User: The target is a putative XRE family transcriptional regulator from Desulfovibrionaceae.

Target sequence: MNDLQTAFGDHLRFLRKAKNMTQEKLAEKSGLSVQYLGDVERGKANPTIAILEKIGSALEVSLVELFDIEDFQAHSDDLRQFVQEYVIRADSESIRRLYGIIRIISS

Starting binder: LREEIAKNKEGISSRSLQNFILFTIYQLANVFKEKEEAEEAGDEEAEEAAEAEEEKLEEALDIGVELMKEVKAQQ

This is the structural model for those sequences.
Amino acid sequence: MNDLQTAFGDHLRFLRKAKNMTQEKLAEKSGLSVQYLGDVERGKANPTIAILEKIGSALEVSLVELFDIEDFQAHSDDLRQFVQEYVIRADSESIRRLYGIIRIISS
Amino acid sequence: LREEIAKNKEGISSRSLQNFILFTIYQLANVFKEKEEAEEAGDEEAEEAAEAEEEKLEEALDIGVELMKEVKAQQ
Repeated sequence: MNDLQTAFGDHLRFLRKAKNMTQEKLAEKSGLSVQYLGDVERGKANPTIAILEKIGSALEVSLVELFDIEDFQAHSDDLRQFVQEYVIRADSESIRRLYGIIRIISS
Repeated sequence: LREEIAKNKEGISSRSLQNFILFTIYQLANVFKEKEEAEEAGDEEAEEAAEAEEEKLEEALDIGVELMKEVKAQQ
């Protein structure tokens, strides 16, 4: 179980309920199975960008707005681990990309 | 992809954009690991799927960074 996936899933459930939608209704509008959407909400599935686009469209929010999550960055142990795994496997272009992001966020 | 990420620029908060960028980096770390595992297993289909997702995530990340620069420039 991944803390970032769980945090996203909890927020997705919140947004769905705020729109007064059942899992069945959101899955229908997103073109997803009810079981898969449930797995995403429980943090058990790792959706692709294409799936996130479908979910955002169904909720009538942009892809970025799906991530308006309080305390998302507070899962620091997860962050440390994935940064380590990123750096271990990243090529030089991916490392350069990460450095550029750090500069922008820190400025 | 760009349209879906930025279709409401005036409503984009720094928090949501930073979270989106963070999640995209997290997904890239997972994809890098998935590529390595697929390569070790000789699973060419899984390797190709991971590479396709990597390309989409890199595009999404670059778009997110561009938007972050725009948000920072307006502060």

None of these binders has been made or tested, so all structures and binding effects are predictions.

What is the predicted net effect on binding of N30->T?

Expert: No net effect. Position 30, in the binder's first helix, only grazes target N46 as either asparagine or threonine. The starting binder remains the template, the design on which the next variant is built.

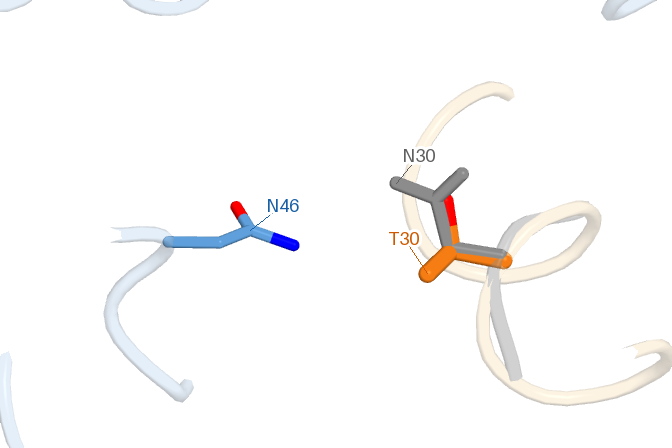
N30->T beside target N46, with the old side chain in gray, the new one in orange and target residues in blue. Dashes in these pictures mark polar contacts in a single prediction; the discussion ignores those that don't recur across predictions.

User: With N8->D/E58->R, would you expect a stronger or weaker binder?

Expert: Neither; predicted binding is comparable, and the template stays. Loop position 8 has little target contact either way. In the second helix, E58 forms a salt bridge with target R97. Arginine instead pairs with target D91 and E93 and hydrogen-bonds to S94, but puts its positive charge near R97, which may cancel the gain.

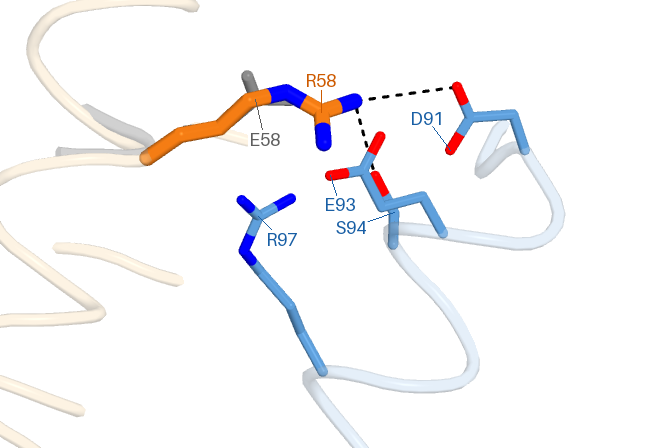
E58->R with target D91, E93, S94 and R97.

User: Is it true that R15->K/N19->L would leave predicted binding unaffected?

Expert: No, it drops sharply. In the template's first helix, R15 forms a salt bridge with target D68, and N19 hydrogen-bonds to the target backbone at F67 and I69. Leucine's side chain cannot make such bonds, which is a plausible cause. However, the variant cannot be placed reliably on the target, so its contacts are unknown, and either mutation could be responsible.

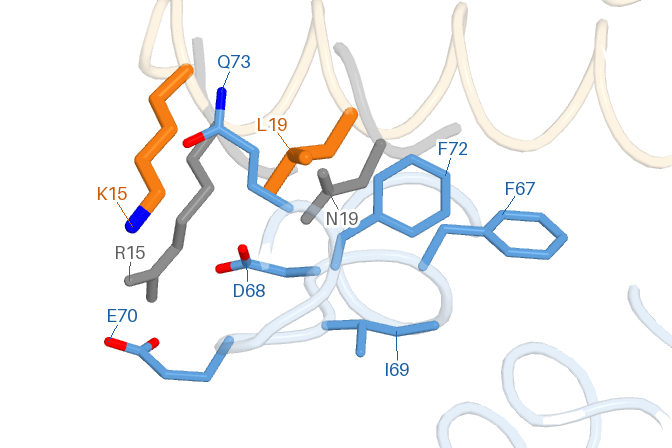
R15->K/N19->L with target F67, D68, I69, E70, F72 and Q73.

User: What happens to modelled binding if we go with E4->S?

Expert: It improves, and this variant becomes the template. Binder position 4, in the opening loop, keeps its backbone hydrogen bond with target L63. Serine also hydrogen-bonds to target E53, probably a better match than one acid against another. Next door, binder I5 gains backbone bonds to target S62 and V64.

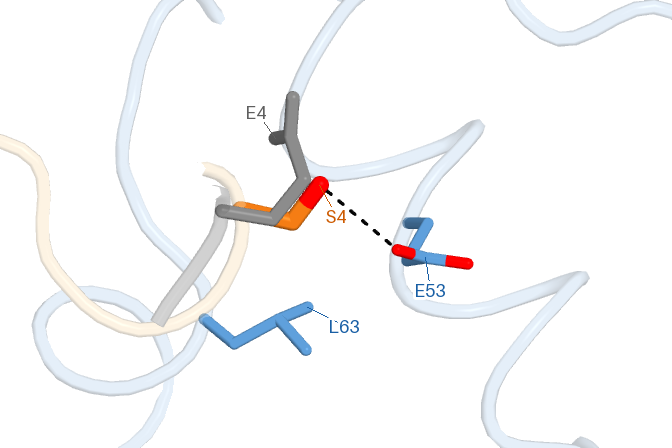
E4->S with target E53 and L63.

User: Which better describes the prediction for Q18->F: a stronger binder than the template, or a weaker one?

Expert: Neither; it is predicted to bind equivalently and is not kept. In the first helix, Q18 only brushes target Q73 and I105. Phenylalanine rests against both, but a salt bridge from binder K56 to target E53 disappears, perhaps offsetting that.

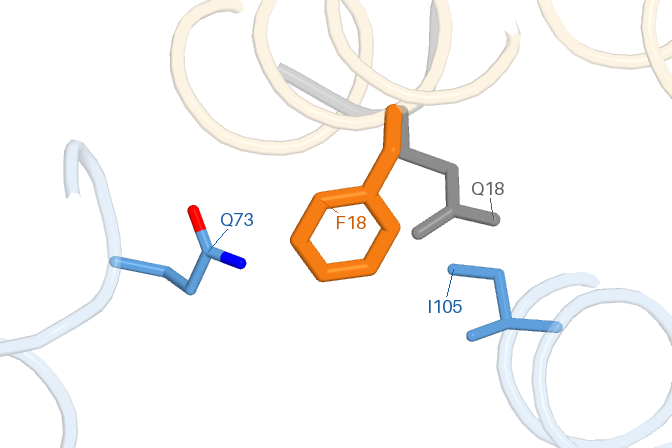
Q18->F with target Q73 and I105.

User: What is the computed net effect of S16->W?

Expert: A large loss in predicted binding. S16, early in the first helix, sits against target V64 and hydrogen-bonds to D68. Tryptophan reaches target F67 but gives up that bond, and binder S4 loses its hold on target E53 and L63. The bulky ring likely displaces the binder's opening loop.

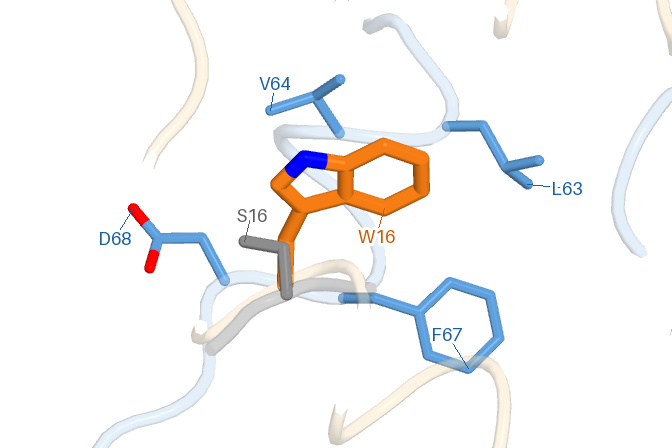
S16->W with target L63, V64, F67 and D68.

User: Would you expect F32->M/E58->N to give a stronger or weaker binder?

Expert: Stronger, by prediction, so both mutations enter the template. M32, in the first helix, covers the same target residues as phenylalanine: Y86, R89 and A90. E58 by now only skims target R97, whereas N58 hydrogen-bonds to it through both side chain and backbone. Those bonds may help, but neither mutation is tried alone.

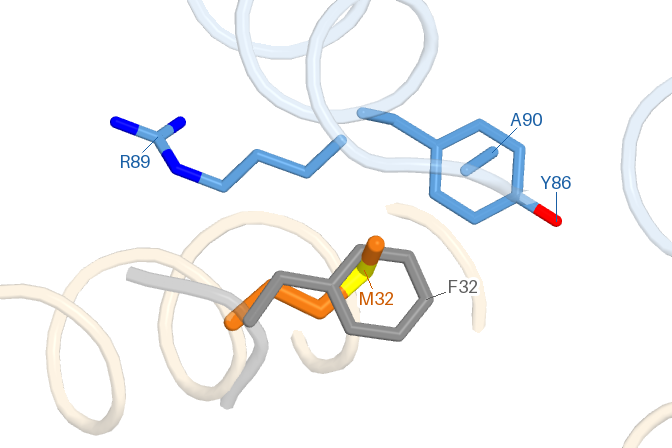
F32->M with target Y86, R89 and A90.

User: Is it true that M68->E would leave modelled binding unchanged?

Expert: No, it drops. M68, in the second helix, lies against target I104 and I105, while glutamate keeps only I104. A charge probably suits this greasy patch poorly.

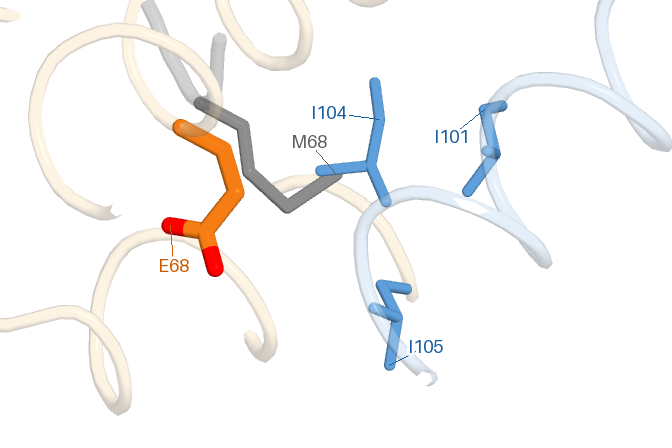
M68->E with target I101, I104 and I105.

User: What happens in the prediction with K69->M/K72->W?

Expert: Binding is predicted to weaken. Both lysines, late in the second helix, lean on target I104, presumably through their hydrocarbon stems. M69 hardly reaches it, and W72 shifts to target S107. The more hydrophobic pair thus covers I104 less well.

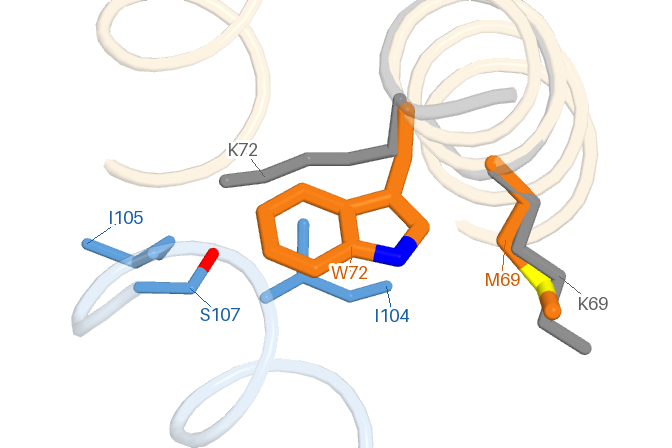
K69->M/K72->W with target I104, I105 and S107.

User: Is L1->P/E53->R predicted to bind more strongly than the template, or more weakly?

Expert: Much more weakly. The binder's terminal L1 has only glancing contact, and proline has none that lasts. Binder E53, in the second helix, hydrogen-bonds to the backbone of target I49, where a target helix begins. Such sites favor an acidic partner. Arginine still meets target T48 but loses the bond, the likelier cause of the pair's decline.

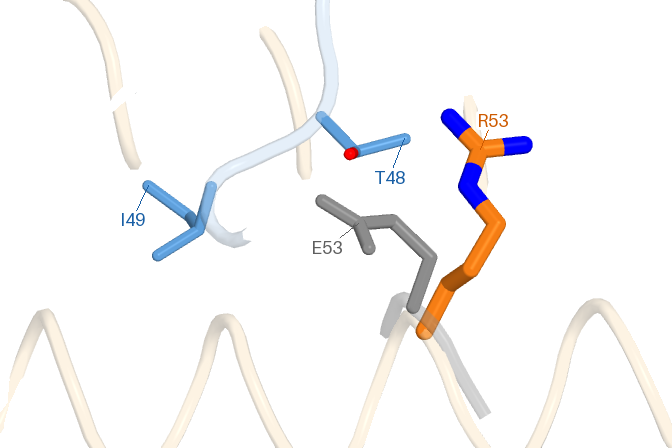
Binder E53->R with target T48 and I49.

User: What net effect is expected from M32->Q/D62->E?

Expert: A net loss in predicted binding. Polar Q32 largely withdraws from the target surface that methionine covers at Y86, R89 and A90. In the second helix, E62 loses the salt bridge that D62 makes with target R97, suggesting that length matters as well as charge. Either loss could contribute.

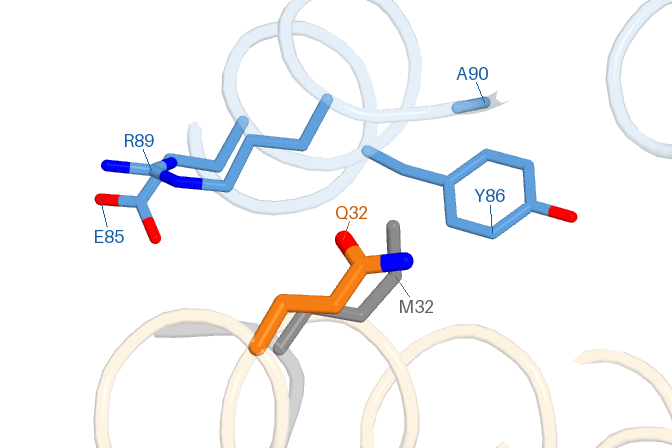
M32->Q with target E85, Y86, R89 and A90.

User: Would you expect a stronger or weaker binder from F23->E/I25->F?

Expert: Far weaker, as modelled. F23, midway along the first helix, nestles against target F67 and F72, and glutamate keeps only F67. F25 adds target L98 and I101 to isoleucine's contact with Y86, yet nearby binder L22 and Y26 lose contacts. Placing a charge among aromatic rings is the likely cost, though crowding by F25 could add to it.

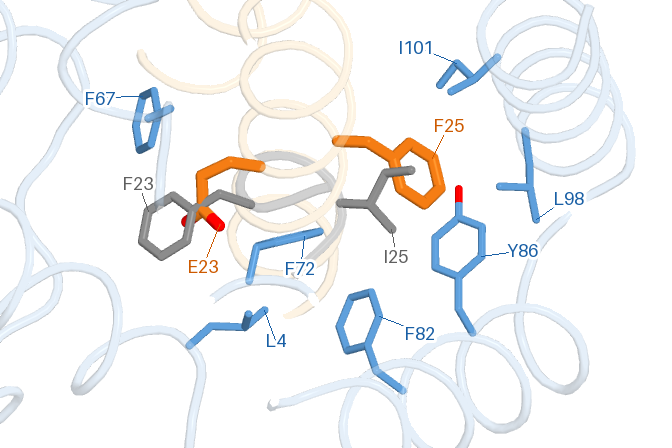
F23->E/I25->F with target L4, F67, F72, F82, Y86, L98 and I101.

User: Is it true that L28->F/E53->D would have no effect on predicted binding?

Expert: No, it falls. In the first helix, F28 meets target Y86 just as leucine does. Binder D53 keeps the negative charge but loses the bond to the backbone of target I49 and scarcely reaches T48. Aspartate may simply be too short, although the paired mutation leaves that unproven.

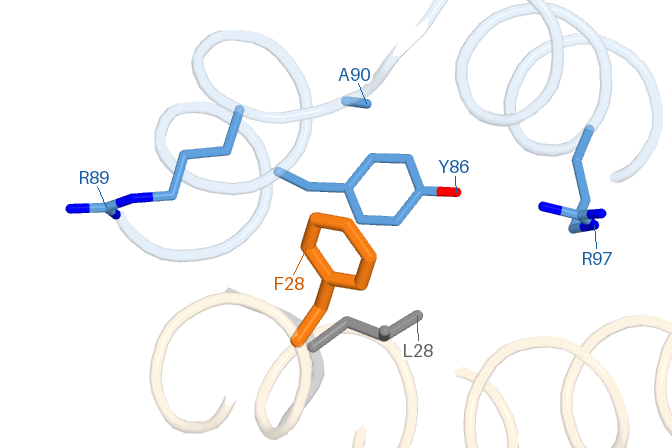
L28->F with target Y86, R89, A90 and R97.

User: What happens to computed binding with L61->V?

Expert: It gets weaker. Both residues, in the second helix, touch target R97, so the local contacts do not explain this. Farther away, binder L22 loses target L4, while N19 gains a bond to target Q73.

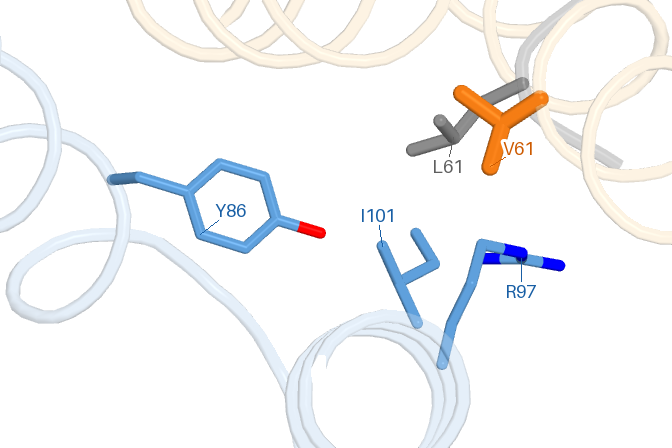
L61->V with target Y86, R97 and I101.

User: Which fits the prediction for L1->I/Q27->Y, a stronger binder or a weaker one?

Expert: A weaker one is predicted. I1 sits more closely against target I49 and E53 than leucine does. In the first helix, Q27 hydrogen-bonds to target N46 and the backbone of P47, and tyrosine trades those bonds for contact with N46 and L52. Binder S16 also loses its bond to target D68. The ring may fit poorly, but its effect is not isolated.

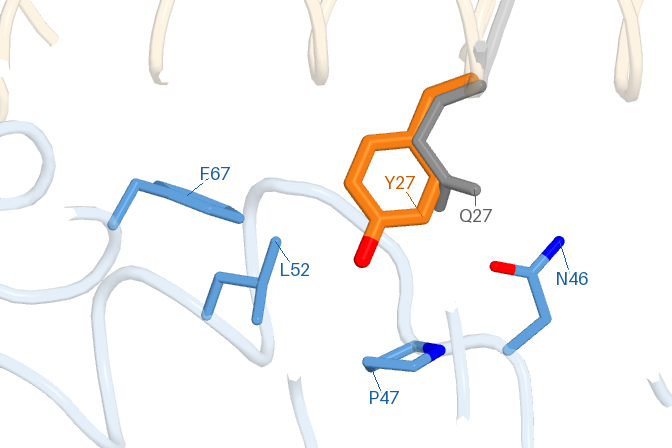
Q27->Y with target N46, P47, L52 and F67.

User: What is the modelled net effect of Y26->E/N58->G?

Expert: A net loss in predicted binding. Y26, in the first helix, lies against target L4, Q5 and F82 and hydrogen-bonds to Q5. Glutamate bonds to target N2 instead and leaves Q5. G58 loses the bonds to target R97, and glycine tends to loosen a helix, so both mutations may cost something.

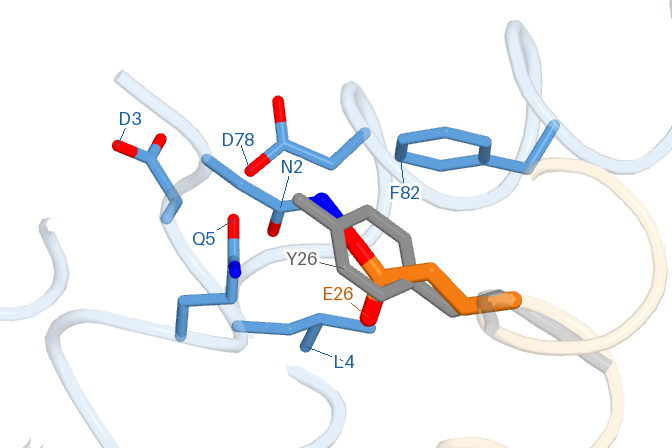
Y26->E with target N2, D3, L4, Q5, D78 and F82.

User: With F23->Y/Q27->M, would you expect stronger or weaker binding?

Expert: Stronger binding is predicted, and both mutations are kept. Y23 retains target F67 and F72 and adds L4 and F8. M27 gives up glutamine's hydrogen bonds and settles against target L52. Those bonds therefore seem dispensable, and flexible methionine may fit here better than tyrosine, though the credit belongs to the pair.

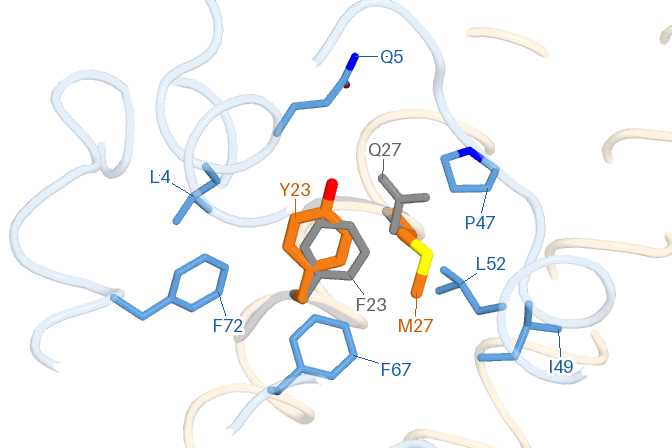
F23->Y/Q27->M with target L4, Q5, P47, I49, L52, F67 and F72.

User: Which design is best overall, and what does this target want from a binder?

Expert: The best carries E4->S/F23->Y/Q27->M/F32->M/E58->N. It is predicted to bind far better than the starting binder, with a confidently modelled interface.

Final binder: LRESIAKNKEGISSRSLQNFILYTIYMLANVMKEKEEAEEAGDEEAEEAAEAEEEKLNEALDIGVELMKEVKAQQ

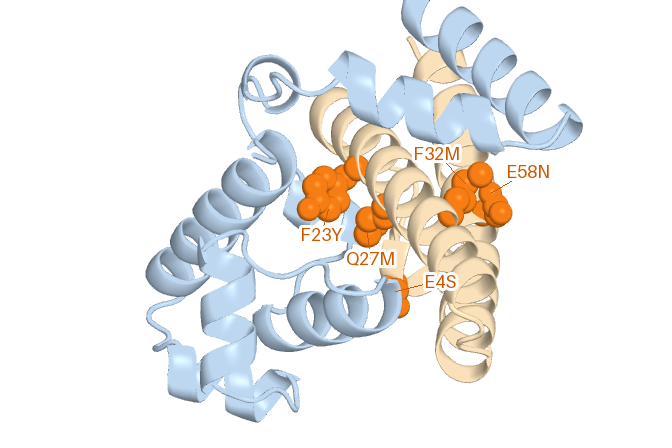
The final complex, with the target in pale blue, the binder in pale orange and the side chains that differ from the start as orange spheres.

The predictions favor a first helix with aromatic residues at binder positions 23 and 26, facing target L4, F67, F72 and F82, and methionines at 27 and 32, facing target L52 and Y86. On the second helix they favor L61 against target R97, and M68 and the stems of K69 and K72 against target I104.

The favored polar contacts need the right size and reach: binder S4 to target E53, R15 and S16 to target D68, N19 and binder E53 to the target backbone, and N58 and D62 to target R97.

The predictions argue against a bulky ring at binder position 16, valine at 61 and an acid at 68. Less certainly, since these come in pairs, they disfavor acids at 23 and 26 and replacing binder N19 or E53.